Designing a nanobody against a DUF951 protein

The target is a DUF951 domain-containing protein from Bacillota, and the sequence used here may be one domain of it.

Target sequence: MVNYRVGNVVVLKKGHPCGTNAWIIRRTGTEIKLECAGCGREVWMDRPAFHKSLRKIQNKEGKFVSILHYIGEDE

Starting nanobody: QVQLVESGGGSVQAGGSLRLSCAASGQTSSIDAYGWFRQAPGKEREGVAALDADTGMKYYADSVKGRFTVSLDNAKNTVYLQMNSLKPEDTALYYCAATTTPGDYDIRPSLFDYWGQGTQVTVSA

Computed backbone of the complex, before any changes:
């Protein structure tokens, strides 16, 4: 699984109804707390569901890259 | 057609825990979201938690965040509400709800088409 952290911005399998598919990771405990980058709506997902939904992550250059190719900021 | 049956209610002292279950039957493959609601005597029914059955996204009322967890066992068509650190103000009749309408879910009662009979939760000081 890709190494994600609080503050990372991710794209999930389905977009948010506000039209934005970018979520800010706010907590990585037993449930992952996500905030919609477009409208600020907060949602929670358990870790297995989040991992199944995760598609892209924003790198340090600001580009969204596939989780299959993401190395992370510090490996 | 969807039928919902709640169980697991009861009496508990403040600080205790209960787990509610809601068994869904009928056309359960059509269910897009589940919700838990509660109603205390003399008050309006209020949303407690909701879960998008496809994405796994969960929504919680501010009053229960960090204490309650909604979850789904798809194989059993059963949704759960784990209630920890219970308070007397959590005393209410708890309802399971479901919808077969795709959309933007949260904890609003108007989003849900099917309702269970309710299970009583009583939390004593």
């Amino acid at each position: 699984m890709v190494n994600y952290r609080v503050g990372n911005v991710v794209v999930l399998k389905k977009g948010h109804p506000c039209g934005t598919n970018a979520w800010i990771i706010r907590r990585t405990g037993t449930e992952i707390k996500l905030e919609c980058a477009g409208c600020g709506r907060e949602v929670w997902m358990d870790r297995p569901a989040f991992h199944k939904s995760l598609r892209k992550i924003q790198n340090k250059e600001g580009k969204f890259v596939s989780i299959l190719h993401y190395i992370g900021e510090d490996e | 057609q969807v039928q919902l049956v709640e169980s697991g209610g009861g009496s508990v002292q403040a600080g205790g825990s209960l787990r509610l279950s809601c068994a869904a039957s009928g056309q359960t493959s059509s269910i897009d979201a589940y919700g838990w609601f509660r109603q205390a005597p003399g008050k309006e029914r209020e949303g407690v938690a909701a879960l998008d059955a496809d994405t796994g996204m969960k929504y919680y009322a501010d009053s229960v965040k960090g204490r309650f967890t909604v979850s789904l066992d798809n194989a059993k068509n059963t949704v759960y509400l784990q209630m920890n650190s219970l308070k007397p103000e959590d005393t209410a009749l708890y309802y399971c709800a479901a919808t077969t309408t795709p959309g933007d879910y949260d904890i609003r009662p108007s989003l849900f088409d099917y309702w269970g009979q309710g299970t009583q939760v009583t939390v004593s000081a």

The target's site includes a loop from Lys13 to Pro17, a strand from Arg41 to Asp46, further strand residues Leu12, Trp23 and Glu31, and helical Ala49 and Ser53. Numbering is sequential along each chain, without an antibody scheme.

All structures and binding outcomes here are computational estimates, and none has been measured. Each candidate makes substitutions in the reference, the best nanobody so far, and is compared with it. The first reference is the starting nanobody, which cannot be reliably placed on the target.

1. Q: What happens with Lys58Ile/Asp104Phe, which makes charged positions in the binding loops CDR2 and CDR3 hydrophobic? A: Predicted binding is reduced. Neither design has dependable contacts to explain why.

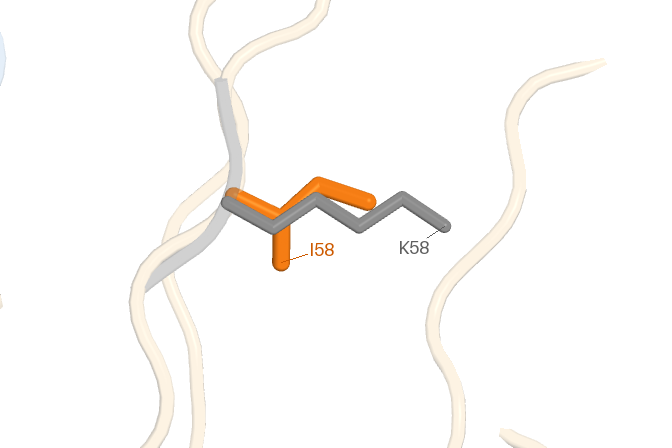
Lys58Ile has no target residue near enough to draw; close-ups show old side chains in gray, new ones in orange and target residues in blue. These views use one predicted model apiece and draw its polar contacts as dashes; the text counts only contacts that most of the models share.

2. Q: How do small residues fare at the same positions, in Lys58Gly/Asp104Ser? A: This candidate is also a poorer predicted binder. Its placement is uncertain, but both results suggest that at least one original side chain is useful.

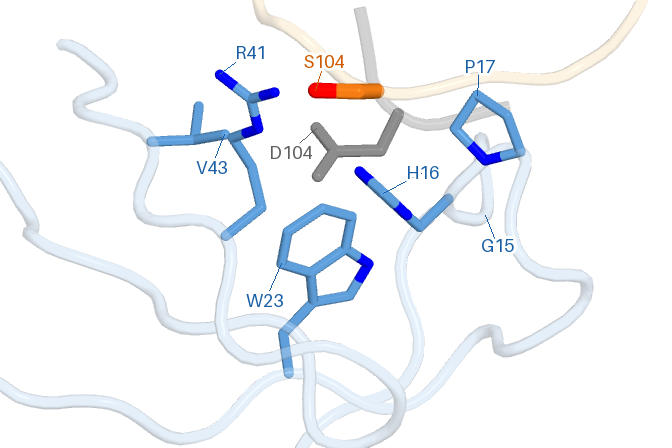
Asp104Ser is shown with target Gly15, His16, Pro17, Trp23, Arg41 and Val43.

3. Q: What about Thr101Glu/Tyr105Val, which adds an acid to CDR3 and removes a ring? A: Predicted binding is essentially unchanged, and the nanobody's position remains unresolved.

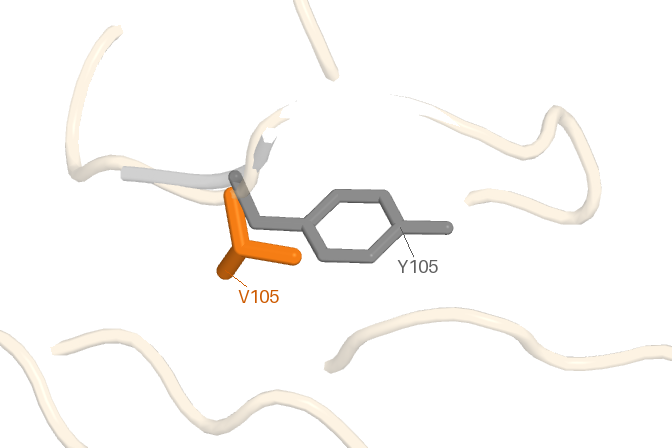
Tyr105Val is shown with no target residue in drawing range.

4. Q: Met57Leu/Asp104Met swaps one hydrophobic residue for another and removes an acid. What follows? A: The pair is computed to be unfavorable, with no trustworthy structure to supply a reason.

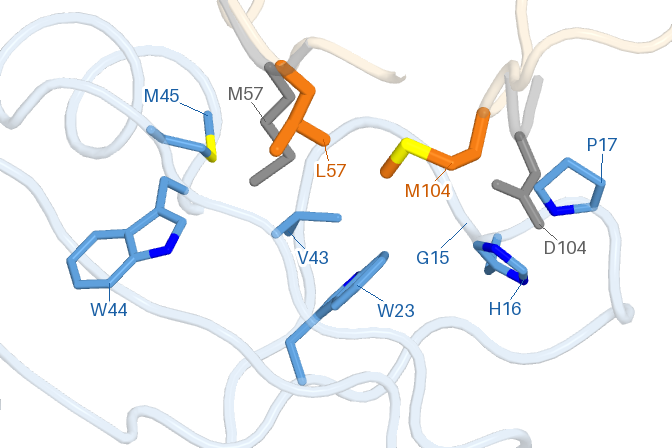
Met57Leu/Asp104Met is shown with target Gly15 to Pro17, Trp23 and Val43 to Met45.

5. Q: What does Thr101Glu/Ile107Leu do within CDR3? A: The candidate is about level by the score. Neither new residue keeps hold of the target, and the starting nanobody remains the reference.

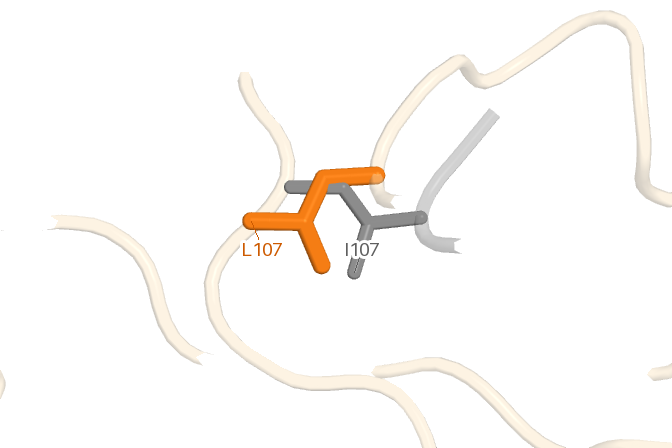
Ile107Leu is shown with no target residue close enough to include.

6. Q: Tyr59Phe/Leu111Gln removes a CDR2 hydroxyl and makes a CDR3 position polar. How does it fare? A: Predicted binding is improved, and this candidate becomes the reference. In a now credible complex, Phe59 rests against target Arg41 and Val43, while Gln111 has no lasting contact. A less polar ring may suit the valine and the arginine's hydrocarbon stem, although neither substitution is tested alone.

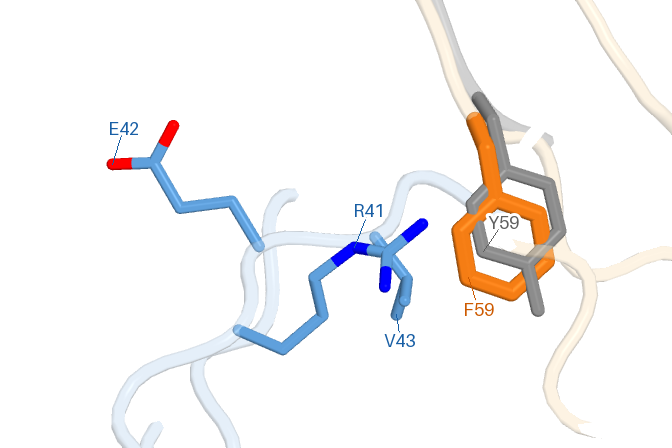
Tyr59Phe is shown with target Arg41, Glu42 and Val43.

7. Q: What comes of Lys58Arg/Tyr105Asp? Binder Lys58 forms salt bridges with target Glu31 and Asp46 and lies against target Trp44, their backbones hydrogen-bonded. Binder Tyr105 hydrogen-bonds to target Lys14. A: The modelled interaction gets much weaker, and the placement becomes unreliable. Arginine keeps the charge but may fit poorly between the acids, or the missing tyrosine ring may be responsible.

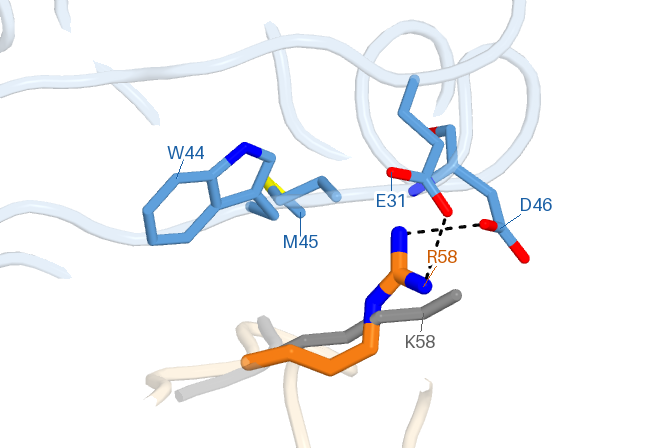
Lys58Arg is shown with target Glu31, Trp44, Met45 and Asp46.

8. Q: What about Asp104Leu/Tyr105Phe, where the aspartate touches target Pro17 and the tyrosine hydrogen-bonds to target Lys14? A: Predicted binding is about the same, so the reference stays. Leu104 grazes target Pro17, Phe105 brushes target Lys14 and Pro17, and binder Asp52 settles against target Lys14. The tyrosine's hydrogen bond seems dispensable, unless the leucine offsets its loss.

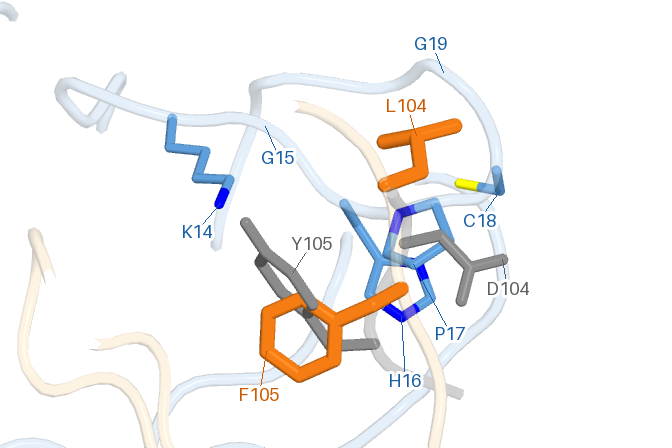
Asp104Leu/Tyr105Phe is shown with target Lys14 through Gly19.

9. Q: Lys58Arg/Phe59Leu alters the lysine bridging target Glu31 and Asp46 and the ring against target Arg41 and Val43. What results? A: The candidate is inferior by the score and has no dependable placement. Both candidates with Arg58 lose ground, hinting that positive charge alone is insufficient, though each carries a second substitution.

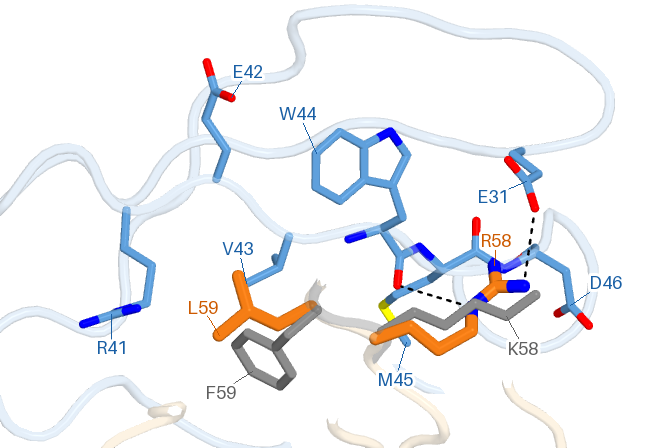
Lys58Arg/Phe59Leu is shown with target Glu31 and Arg41 through Asp46.

10. Q: How does Thr55Trp/Asp104Met fare, given that the threonine touches target Lys14 and the aspartate target Pro17? A: It is a poorer predicted binder, with contacts too uncertain to read. Tryptophan may be too bulky beside the target loop, but Met104 also appears in an earlier unfavorable pair.

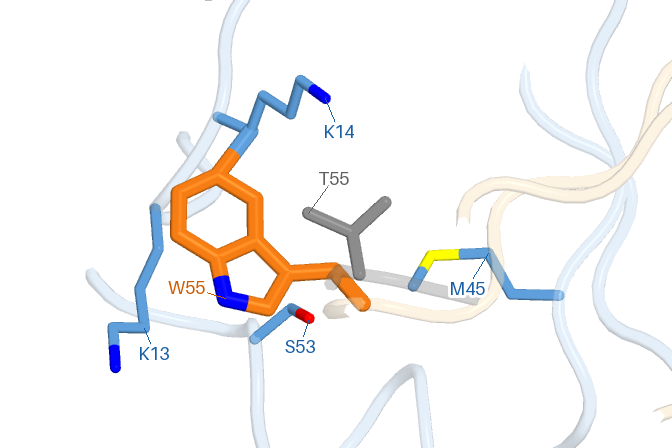
Thr55Trp is shown with target Lys13, Lys14, Met45 and Ser53.

11. Q: And Thr55Trp/Tyr105Ser, which replaces two residues contacting target Lys14? A: Predicted binding is sharply reduced, and no convincing complex emerges. The drop exceeds that of the other Trp55 candidate, suggesting a cost to losing the ring at binder position 105.

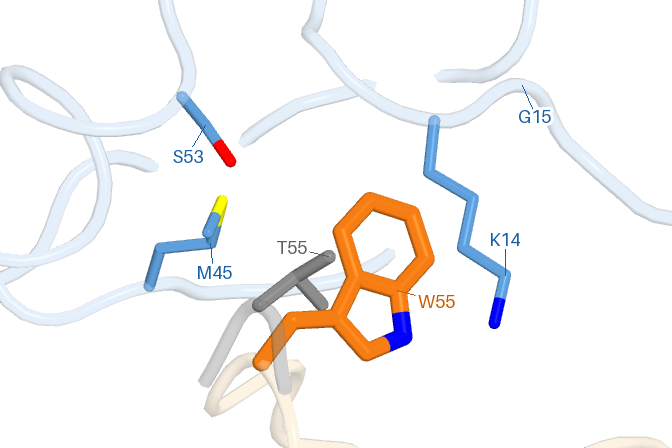
Thr55Trp is shown with target Lys14, Gly15, Met45 and Ser53.

12. Q: What does Gly56Ser/Tyr105Met do? The glycine skims target Trp44, Met45 and Ala49, and the tyrosine bonds to target Lys14. A: It is computed to be strongly unfavorable, leaving the placement in doubt. There may be little room for a side chain at 56, and flexible methionine may not replace a flat ring.

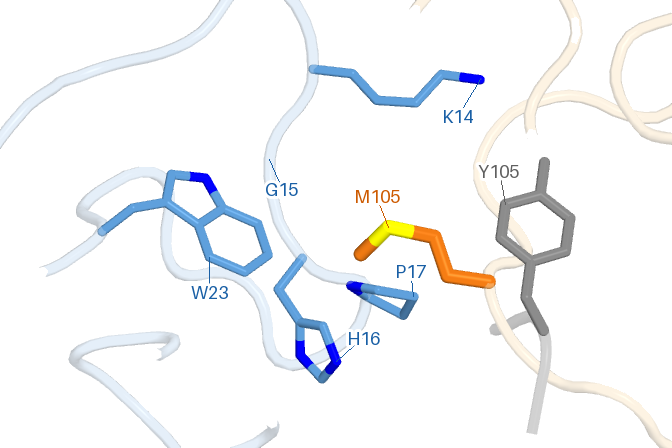
Tyr105Met is shown with target Lys14 to Pro17 and Trp23.

13. Q: Phe59Leu/Tyr105Ser replaces the rings contacting target Arg41 and Val43 on the strand and target Lys14 on the loop. What follows? A: The candidate is far inferior by the score, with no settled position. Every substitution removing the ring at 105 from this reference accompanies a large loss, so aromatic shape probably helps here. Valine's neutral showing comes from the starting nanobody, which has no defined interface to lose.

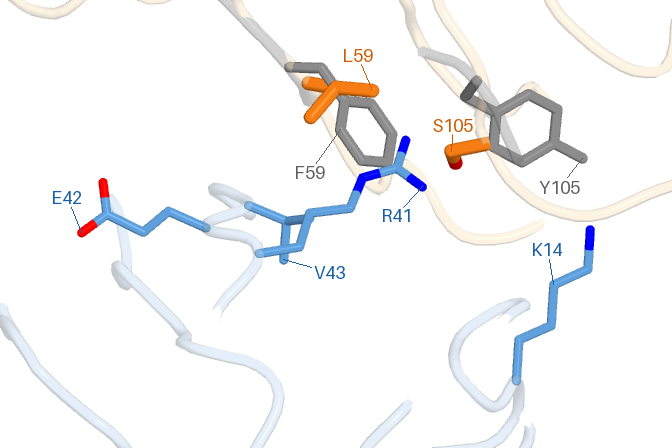
Phe59Leu/Tyr105Ser is shown with target Lys14 and Arg41 to Val43.

14. Q: What about Asp32Glu/Asp54Gly? Binder Asp32, in CDR1, has no consistent partner, while Asp54 forms a salt bridge with target Lys13. A: Predicted binding is roughly unchanged, and the reference stays. Neither new residue engages the target, and the bridge from binder Asp52 to target Lys14 also disappears. These charge pairs may contribute little, as is common when water competes for them.

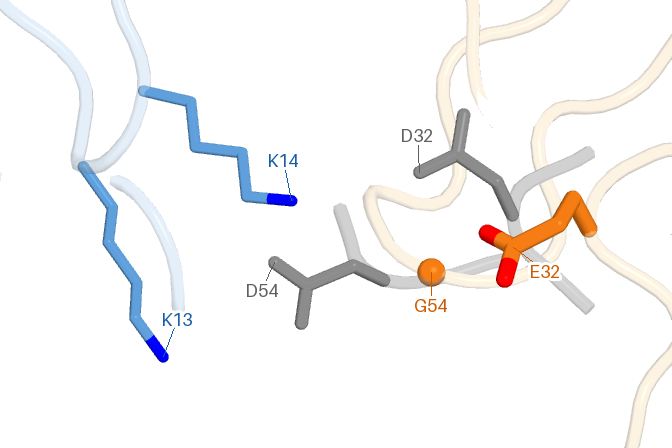
Asp32Glu/Asp54Gly is shown with target Lys13 and Lys14.

15. Q: How does Asp104Leu/Arg108Asp fare, where the old aspartate touches target Pro17 and the arginine has no stable contact? A: The modelled interaction gets much stronger, making this the reference. Leu104 lies along target Lys14, Gly15, His16 and Pro17, while Asp108 finds no regular partner. Binder Thr55 now meets target Lys13, and backbone hydrogen bonds link binder Tyr60 to target Arg41 and binder Gly103 to target Lys14. Leucine plausibly covers this loop better than a charged aspartate. Yet it brings no gain alongside Phe105 in candidate 8, so retaining Tyr105 or an indirect effect of Asp108 may matter too.

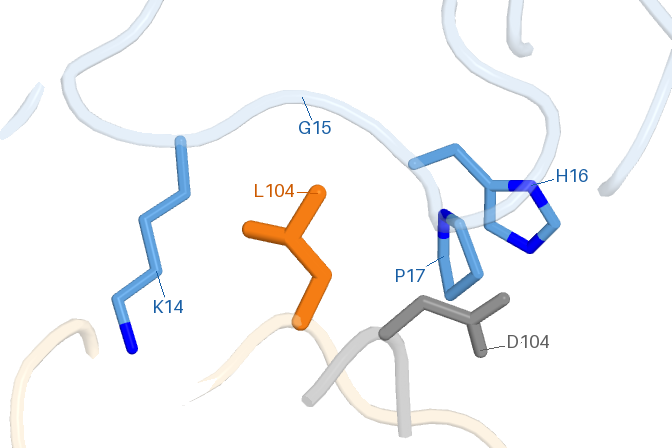
Asp104Leu is shown with target Lys14, Gly15, His16 and Pro17.

16. Q: What comes of Gly56Leu/Phe59Ile? The glycine lightly contacts target Trp44, Met45 and Ala49, and the ring now rests on target Val43. A: This is a much poorer predicted binder. Leu56 presses on target Ala49, Ile59 only grazes target Arg41 and Val43, and the contacts just gained by binder Thr55, Tyr60 and Gly103 vanish. Added bulk at 56 may push the surfaces apart while isoleucine covers the strand less well.

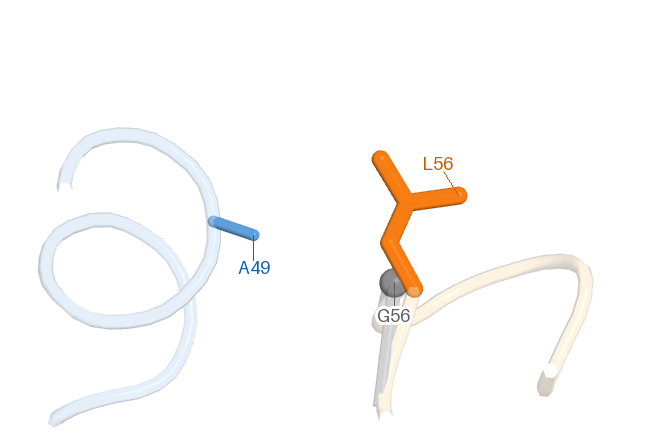
Gly56Leu is shown with target Ala49.

17. Q: Asp52Thr/Gly103Leu changes two partners of target Lys14, one using a salt bridge and the other a backbone hydrogen bond. What results? A: Predicted binding is greatly reduced, and the complex becomes uncertain. Candidate 14 tolerates losing that bridge, so suspicion falls on Leu103, which may crowd or reshape CDR3.

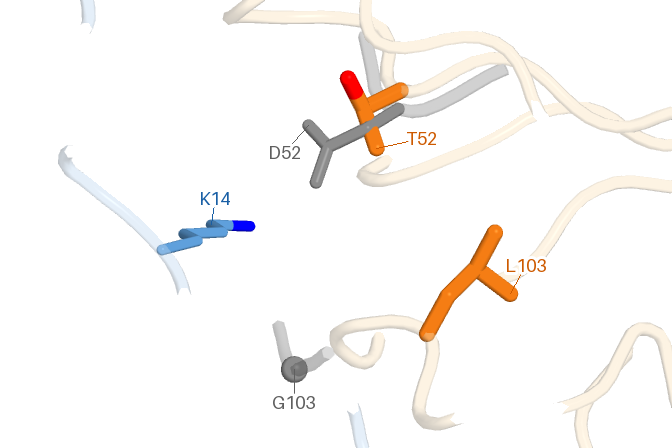
Asp52Thr/Gly103Leu is overlaid on the reference complex with target Lys14.

18. Q: And Asp54Ile/Phe59Met, replacing the acid paired with target Lys13 and the ring on target Val43? A: The pair is computed to be highly unfavorable, without a reliable placement. Since glycine is tolerated at 54, isoleucine's bulk or the missing ring seems a likelier cause than the lost charge.

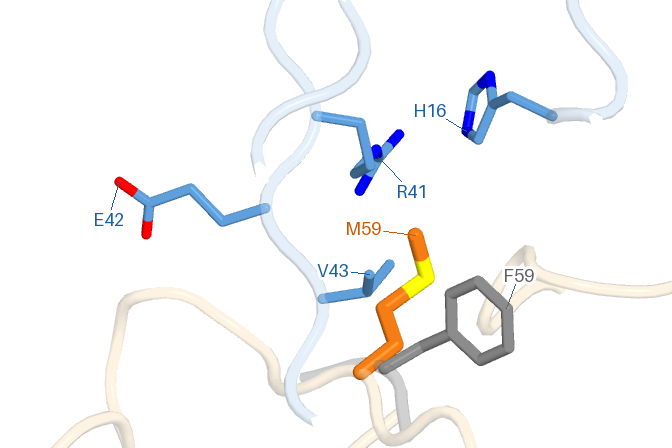
Phe59Met is shown with target His16, Arg41, Glu42 and Val43.

19. Q: What does Leu104Phe/Asp106Pro do? The leucine covers target Lys14 to Pro17, while the aspartate hydrogen-bonds to target His16 and forms a salt bridge with target Arg41. A: The modelled interaction gets far weaker, and new contacts cannot be assigned. Proline removes the acid and constrains the backbone, and phenylalanine may overfill the leucine's space; either could explain the loss.

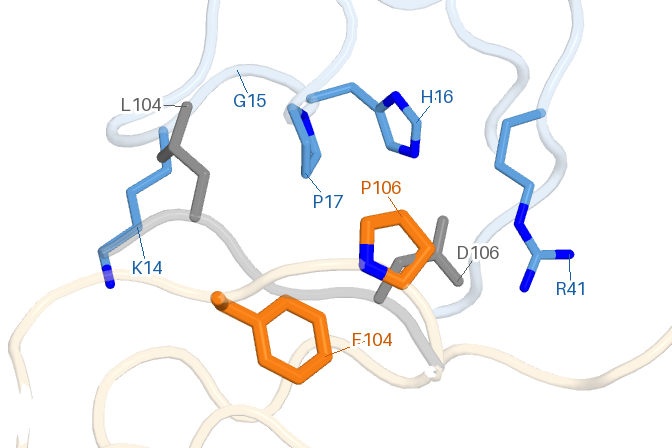
Leu104Phe/Asp106Pro is overlaid on the reference complex with target Lys14 to Pro17 and Arg41.

The best design is candidate 15, which carries Tyr59Phe/Asp104Leu/Arg108Asp/Leu111Gln. It is a far better predicted binder than the start, with a confidently modelled interface.

Final sequence: QVQLVESGGGSVQAGGSLRLSCAASGQTSSIDAYGWFRQAPGKEREGVAALDADTGMKFYADSVKGRFTVSLDNAKNTVYLQMNSLKPEDTALYYCAATTTPGLYDIDPSQFDYWGQGTQVTVSA

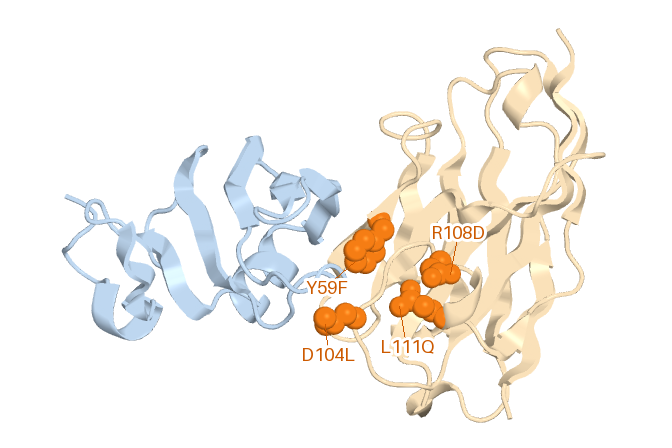
The final complex shows the target in pale blue and the binder in pale orange, with side chains that differ from the start as orange spheres.

Along the target strand, the predictions favor hydrophobic coverage bordered by matching charges. Binder Met57 lies on target Trp23, Val43 and Met45, binder Phe59 covers target Val43, and binder Lys58 bridges target Glu31 and Asp46 while pairing backbones with target Trp44. From the nanobody framework, Tyr60 and Lys65 also contact that tryptophan, and the lysine pairs with target Glu42.

At the target loop, they favor a binder with glycine at 103, leucine at 104, probably an aromatic residue at 105, and an acid at 106 facing target His16 and Arg41. Binder Asp52, Asp54 and Thr55 meet the loop's lysines, though those salt bridges appear less essential. Binder Asp108 and Gln111 accompany the gains without contacts that explain them.

The predictions argue against bulk at binder positions 55, 56 and 103, replacing Lys58, removing the rings at 59 or 105, and proline at 106. Each of these cautions is inferred from paired substitutions.